# Reshaping a minibinder's interface with a cupin protein

The target is a cupin type-2 domain-containing protein from unclassified Candidatus Rokubacteria.

Target sequence: MPIASLFDGQAPGSIIVSRKKDYPVVTFDGSSERWTVLGAGLFQGKIRAVVSTLGARSRGVTTEKVVIKPGQMKLFYVLQGKVVLHYNGDRHVLETGDSALLDGGTPHGWENLGGKQAAALWVILG

Starting minibinder: MSRREDLIEILVEALRDLDEENPEERDQIREVVREVIKEYKKFRGMTLQGYIQFIASRLGSHGFSPDVIIDFVANFEAEYRRRNQ

Predicted structure:
């Protein structure tokens, strides 16, 4: 049974309010990256959003075995700091307020070049 | 229904979409489920965050990507809250 069926009765135009204390948090062994998962279950999973923080001079979680979902698009938006977005072998230096729209099925990752924690918003569509 | 049975049902529902989209990883998904069931007693009295971190860690150790882990965490939380209002 798809989890999305839990929302069949919601009226169009409804608002879903989530509180900071209720967001799931995910951390990873050997990494300073921390994910705060926003809006879990929103709109039958059509939208996912994560605020990720990454410690000084650190790389975000990267796996050499990636399950690729074709057609999944992502918006990457820098909330704090100066970072590198890696995409398909290229490097893109982004600072606070910069953004990128990318194909989530293409190899990508990010790293924090700075001496202080960096933060970014990922919005995942599809 | 016992807490172990609730966790198993929640895991099955949360992992269903992964099975449908990733049939080659079905054995890996089943192994994560077995590990969670084996250690379920350690999670009695744990918060929702504790369950989420344990399962996300096991998915990560089995090589699942960040995108898969995010999808699972979101689906697991929604189903868990539905059953444990």
């Amino acid at each position: 049974m798809p989890i999305a069926s839990l929302f069949d009765g919601q009226a169009p135009g409804s608002i879903i309010v989530s509180r900071k204390k209720d967001y799931p948090v995910v951390t990873f062994d050997g990494s300073s990256e921390r994910w705060t998962v926003l809006g879990a279950g929103l709109f039958q999973g059509k939208i996912r959003a994560v605020v990720s923080t990454l410690g000084a001079r650190s790389r975000g979680v990267t796996t050499e075995k990636v399950v690729i979902k074709p057609g999944q698009m992502k918006l990457f938006y820098v909330l704090q700091g100066k970072v590198v977005l890696h995409y398909n072998g290229d490097r893109h230096v982004l600072e606070t307020g910069d953004s990128a729209l990318l194909d989530g099925g293409t190899p990508h990752g990010w790293e924090n070049l700075g001496g202080k924690q960096a933060a970014a918003l990922w919005v995942i569509l599809g | 229904m016992s807490r172990r049975e609730d966790l198993i049902e929640i895991l099955v529902e949360a992992l269903r979409d992964l099975d449908e989209e990733n049939p080659e990883e079905r054995d890996q998904i089943r192994e994560v489920v077995r590990e969670v069931i084996k250690e379920y007693k350690k999670f009695r009295g744990m918060t929702l965050q504790g369950y989420i971190q344990f399962i996300a860690s096991r998915l990560g150790s089995h090589g699942f990507s960040p995108d898969v882990i995010i999808d699972f965490v979101a689906n697991f939380e929604a189903e868990y809250r539905r059953r444990n209002q």

All structures and outcomes here are computational predictions, and none comes from an experiment.

## Helix 4 and the loop leading into it

The first variant makes the substitution V68->A in binder helix 4, where the valine has no lasting contact with the target. It is predicted to be neutral. Alanine makes no lasting contact either, so the starting design remains the reference, the best design so far and the one on which each variant is built.

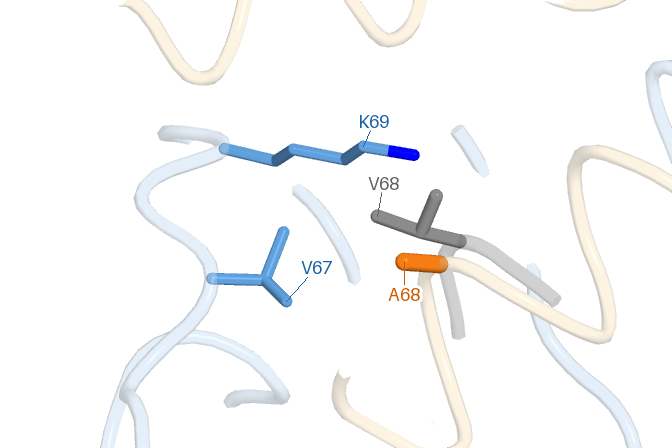
V68->A with target V67 and K69, showing the old side chain in gray, the new one in orange and target residues in blue. Here and below, any dashes link polar atoms that lie close in one sampled model; a bond that most other predictions lack is treated as absent in the text.

Next, A74->F is paired with R82->N. Binder A74 rests against target R48, while R82 does not engage the target. Computed binding stays about level. Phenylalanine reaches target V37, A40, G41, R48 and A49, but binder E21 loses its salt bridge to target K69, which may offset the added packing.

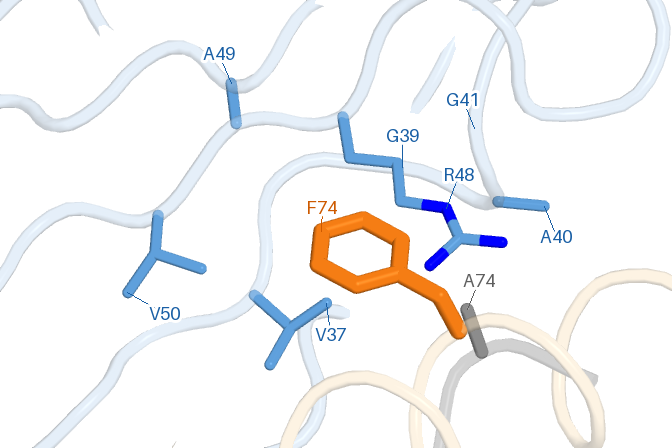
A74->F with target V37, A40, G41, R48 and A49.

In the preceding loop, S65->N replaces a serine that grazes target T63 and V67. Predicted binding hardly moves. Asparagine packs against both and hydrogen-bonds to the V67 backbone, and binder P66 now meets target T63. The new bond may only repay the cost of taking a polar group out of water.

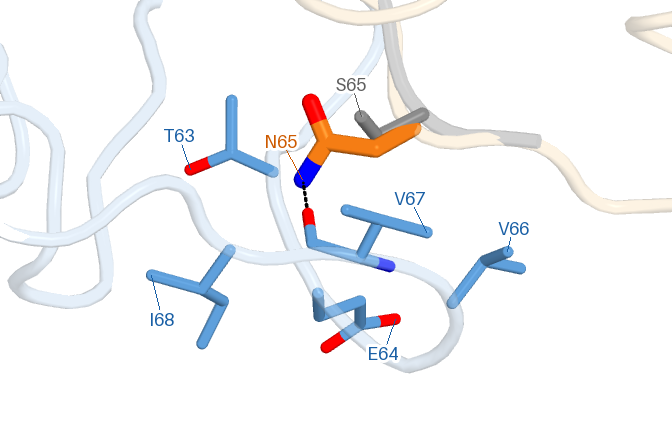
S65->N beside the target loop carrying T63 and V67.

## Helix 3 and the start of helix 4

Q53->I changes a helix 3 glutamine that hydrogen-bonds to both the backbone and side chain of target T27. The substitution is predicted to be deleterious, and the binder can no longer be placed reliably on the target. Isoleucine's side chain cannot form these bonds, which suggests that they help anchor the helix.

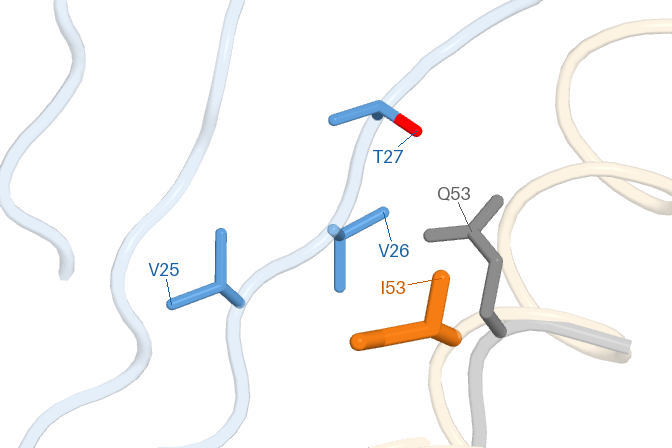
Q53->I with target V25, V26 and T27.

Another variant combines N22->Q, at a loop position with no persistent target contact, and P66->K, where proline lies against target W35. The pair is predicted to be neutral. Lysine keeps that packing, forms a salt bridge with target E33, and both contacts target V61 and bonds to its backbone. Binder Q22 brushes target V67 and K69, and binder D17 picks up target P2 and I3. The contacts do not explain why these additions bring no predicted gain.

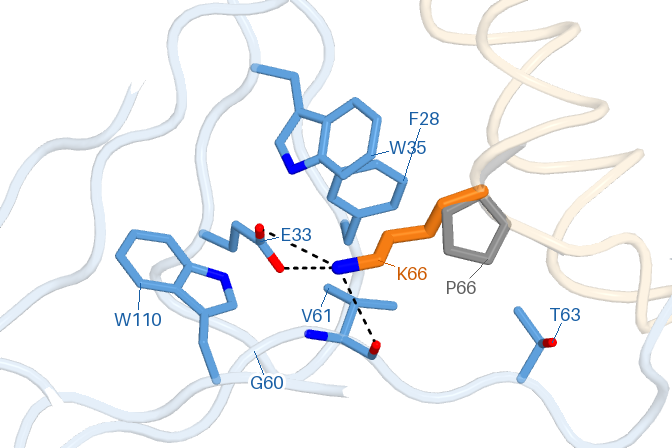
P66->K with target E33, W35 and V61.

G60->H adds a side chain in helix 3 where glycine makes no regular contact with the target. Computed binding goes up, and this variant becomes the reference. Histidine packs against target F28, so the likely benefit is a new contact between two aromatic rings. Replacing a flexible glycine may also steady the helix.

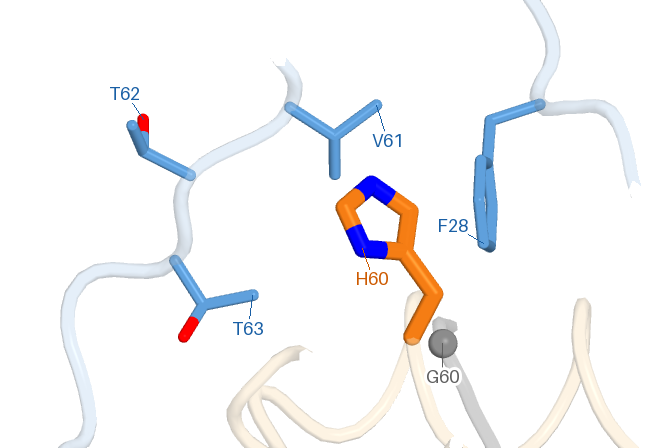
G60->H with target F28, V61, T62 and T63.

Q53->D and D67->Y come together. In the reference, Q53 packs against target V26 and T27 and bonds to T27, while D67 forms a salt bridge with target K74. The result is a large predicted loss, with no dependable bound arrangement. Aspartate is probably a poor substitute because it is shorter and lacks glutamine's hydrogen-bond donor, and tyrosine has no charge to offer the lysine. Their shares of the loss cannot be separated.

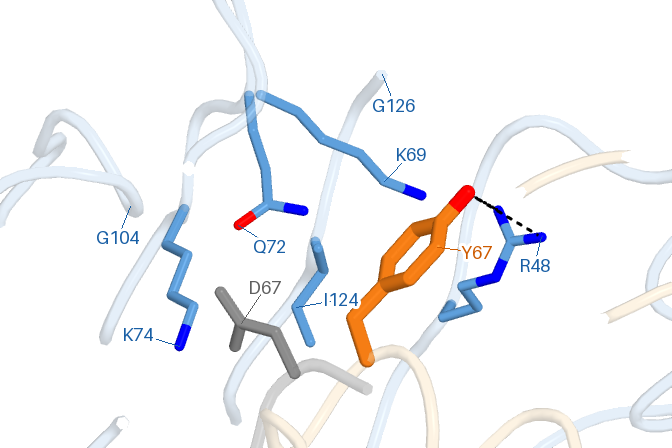
D67->Y with target R48, K69 and K74.

P66->L and R81->E alter opposite ends of helix 4, where the proline contacts target W35 and T63 and the arginine hydrogen-bonds to target S18. Computed binding is essentially unchanged. Leucine sits against target W35 and V61, binder H60 gains contacts with target V61 and T62, and the backbone of binder F64 bonds to target T63. Glutamate gives up the bond to target S18, so gains and losses may cancel.

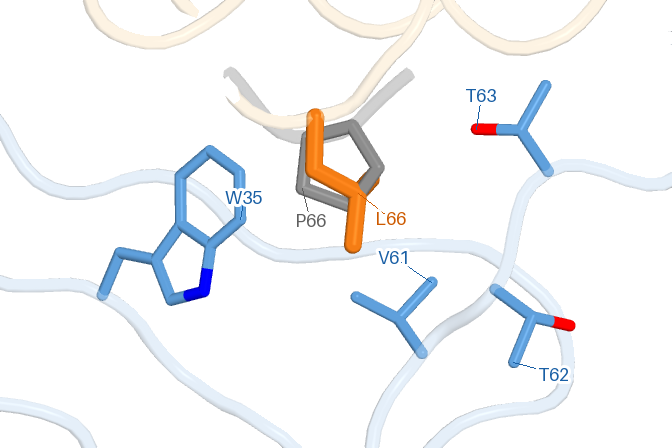
P66->L with target W35, V61, T62 and T63.

On its own, P66->F puts an aromatic ring in place of the same proline beside target W35 and T63. This too is predicted to be neutral. The ring contacts target W35, V50 and W122, while binder F64 and I70 gain packing with target V67 and R48, respectively. Every side chain tried here reaches W35, which may be all the position requires.

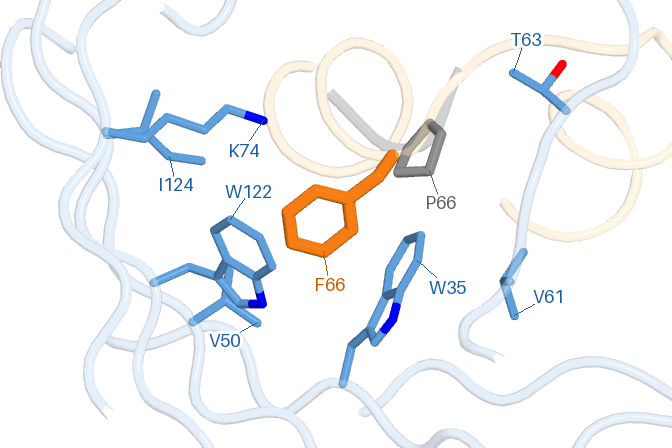
P66->F with target W35, V50 and W122.

## The connecting loop and its flanking helices

F64->A trims a loop phenylalanine that only skims target T63. The substitution is predicted to strengthen binding and joins G60->H in the reference. Alanine has no stable target contact, though binder I70 now packs against target R48. That contact also appears with the neutral P66->F, so it is not a sufficient explanation. Perhaps the loop settles more easily without the bulky ring.

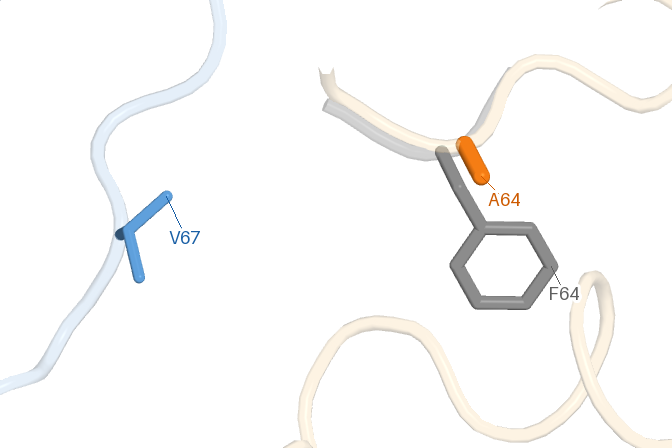
F64->A with target V67.

Next door, S65->F replaces the serine that lightly touches target T63 and V67. Computed binding goes down, even though phenylalanine packs along target T63, K65, V66 and V67. Since asparagine is tolerated here in the starting design, a large nonpolar ring may crowd the loops in a way that smaller polar groups do not.

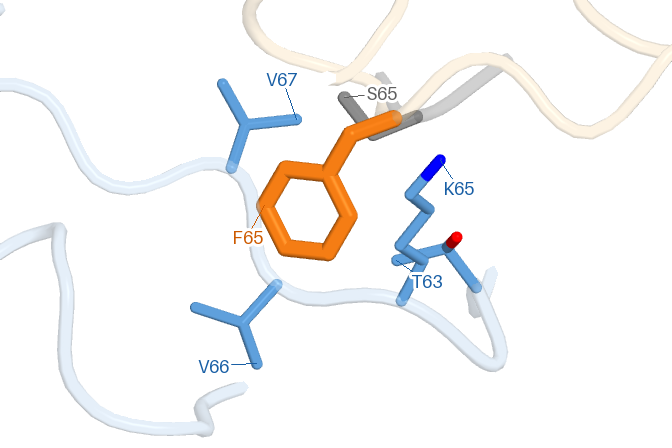
S65->F with target T63, K65, V66 and V67.

Q53->E is combined with E77->D. The glutamine bonds to target T27, and the glutamate in helix 4 lies against target P24 and A40. Together the substitutions are predicted to weaken binding sharply. Binder E53 loses the T27 bonds and merely grazes target V25. Binder D77 keeps only target P24, which binder Q49 now also contacts. Neither substitution is isolated, but the pattern fits a need for glutamine's amide at position 53, since glutamate has similar reach and no side-chain donor.

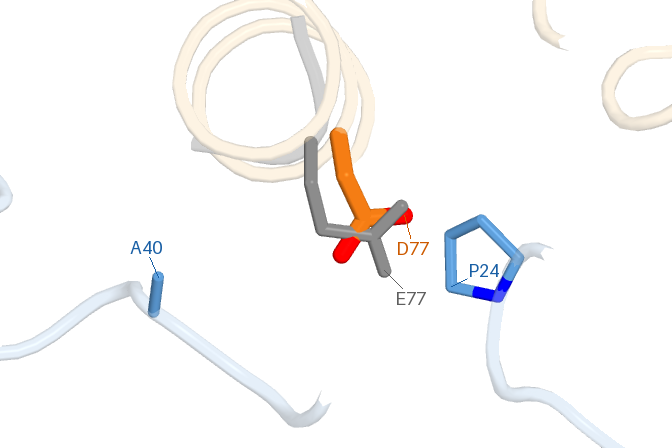
E77->D with target P24 and A40.

A74->L enlarges the alanine that now touches target A40 and R48. There is no appreciable predicted gain or loss. Leucine contacts target V37 and R48, but binder P66, I70 and E77 lose their packing with target V61, I124 and A40, respectively. As in the variant with phenylalanine here, extra bulk seems to trade one set of contacts for another.

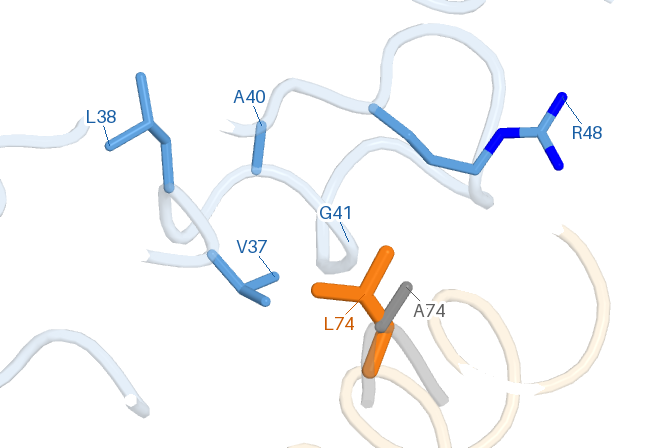
A74->L with target V37, A40 and R48.

## Around target D22, P24 and K69

V32->A in helix 2 accompanies L48->R in helix 3, and neither original residue has a sustained target contact. The pair is predicted to be beneficial, and both enter the reference. Binder R48 hydrogen-bonds to the backbone of target D22, while A32 stays out of contact. Arginine's long reach and donor groups offer a plausible reason, though a contribution from V32->A cannot be excluded.

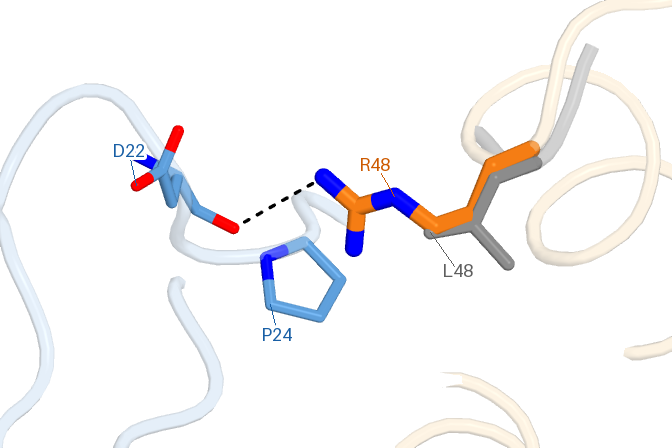
Binder L48->R with target D22 and P24.

N22->F replaces a binder loop asparagine that, in this reference, hydrogen-bonds to target K69. Computed binding holds roughly steady. Phenylalanine packs against the same lysine, and binder R81 gains a bond to target S18. Lysine has both a charged tip and a hydrocarbon stem, so either kind of partner may suit it.

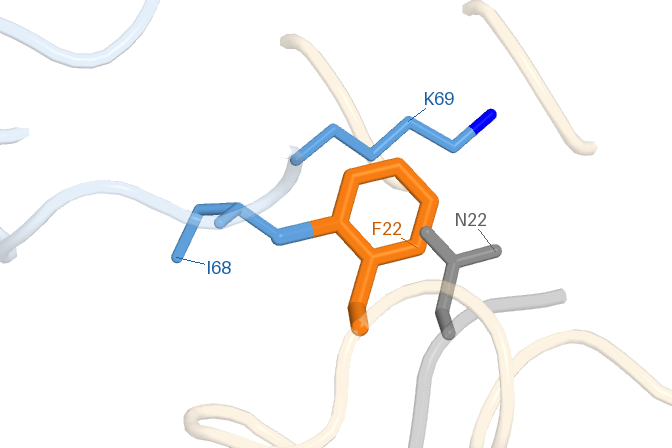
Binder N22->F with target I68 and K69.

I52->M changes the helix 3 residue that rests on target P24. The outcome is a predicted loss. Methionine still contacts the proline, but binder R48 loses its bond to target D22. The branched, less flexible isoleucine may hold this part of the helix where the arginine can reach its partner.

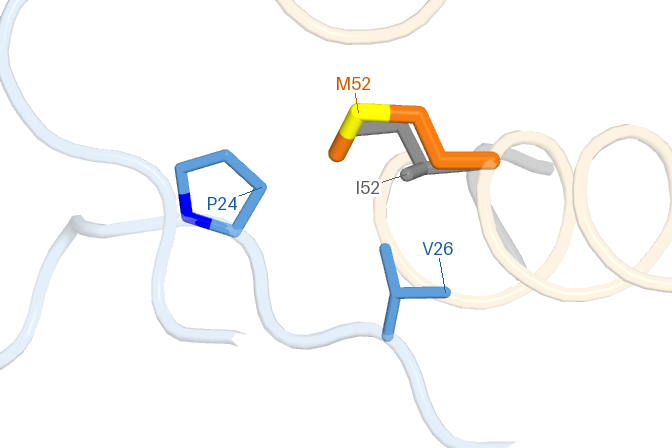
I52->M with target P24 and V26.

## The interface as a whole

The best design carries V32->A, L48->R, G60->H and F64->A. Its interface is modelled with confidence, and its predicted binding is far better than that of the starting design.

Final minibinder: MSRREDLIEILVEALRDLDEENPEERDQIREAVREVIKEYKKFRGMTRQGYIQFIASRLHSHGASPDVIIDFVANFEAEYRRRNQ

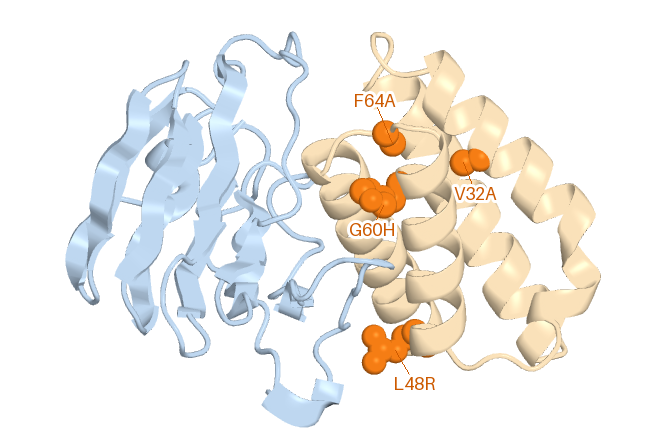
The final complex, with the target in pale blue, the binder in pale orange and side chains that differ from the start as orange spheres.

The predictions favor a helix 3 that follows the target loop from D22 to F28. Binder Q53 supplies an amide for target T27, Q49 bonds to the backbone of target V25, and I52 sets a branched side chain on target P24. A histidine at binder position 60 extends the interface to target F28. Arginine at position 48, tested only alongside V32->A, reaches the backbone of target D22.

On helix 4, the modelled interface uses nonpolar P66, I69 and I70 to cover target W35, and V73 to meet target P24 and V37. Acidic binder residues provide the salt bridges, D67 to target K74 and D71 to target R48 and K69. Apart from P66, none of these is varied alone, so their importance is inferred from the structure.

In the connecting loop, the predictions favor alanine over phenylalanine at binder position 64 and a small polar residue at 65. They argue against replacing Q53, putting methionine at 52 or placing a large ring at 65. Larger side chains at 66 and 74 are tolerated, but their new contacts bring no predicted gain.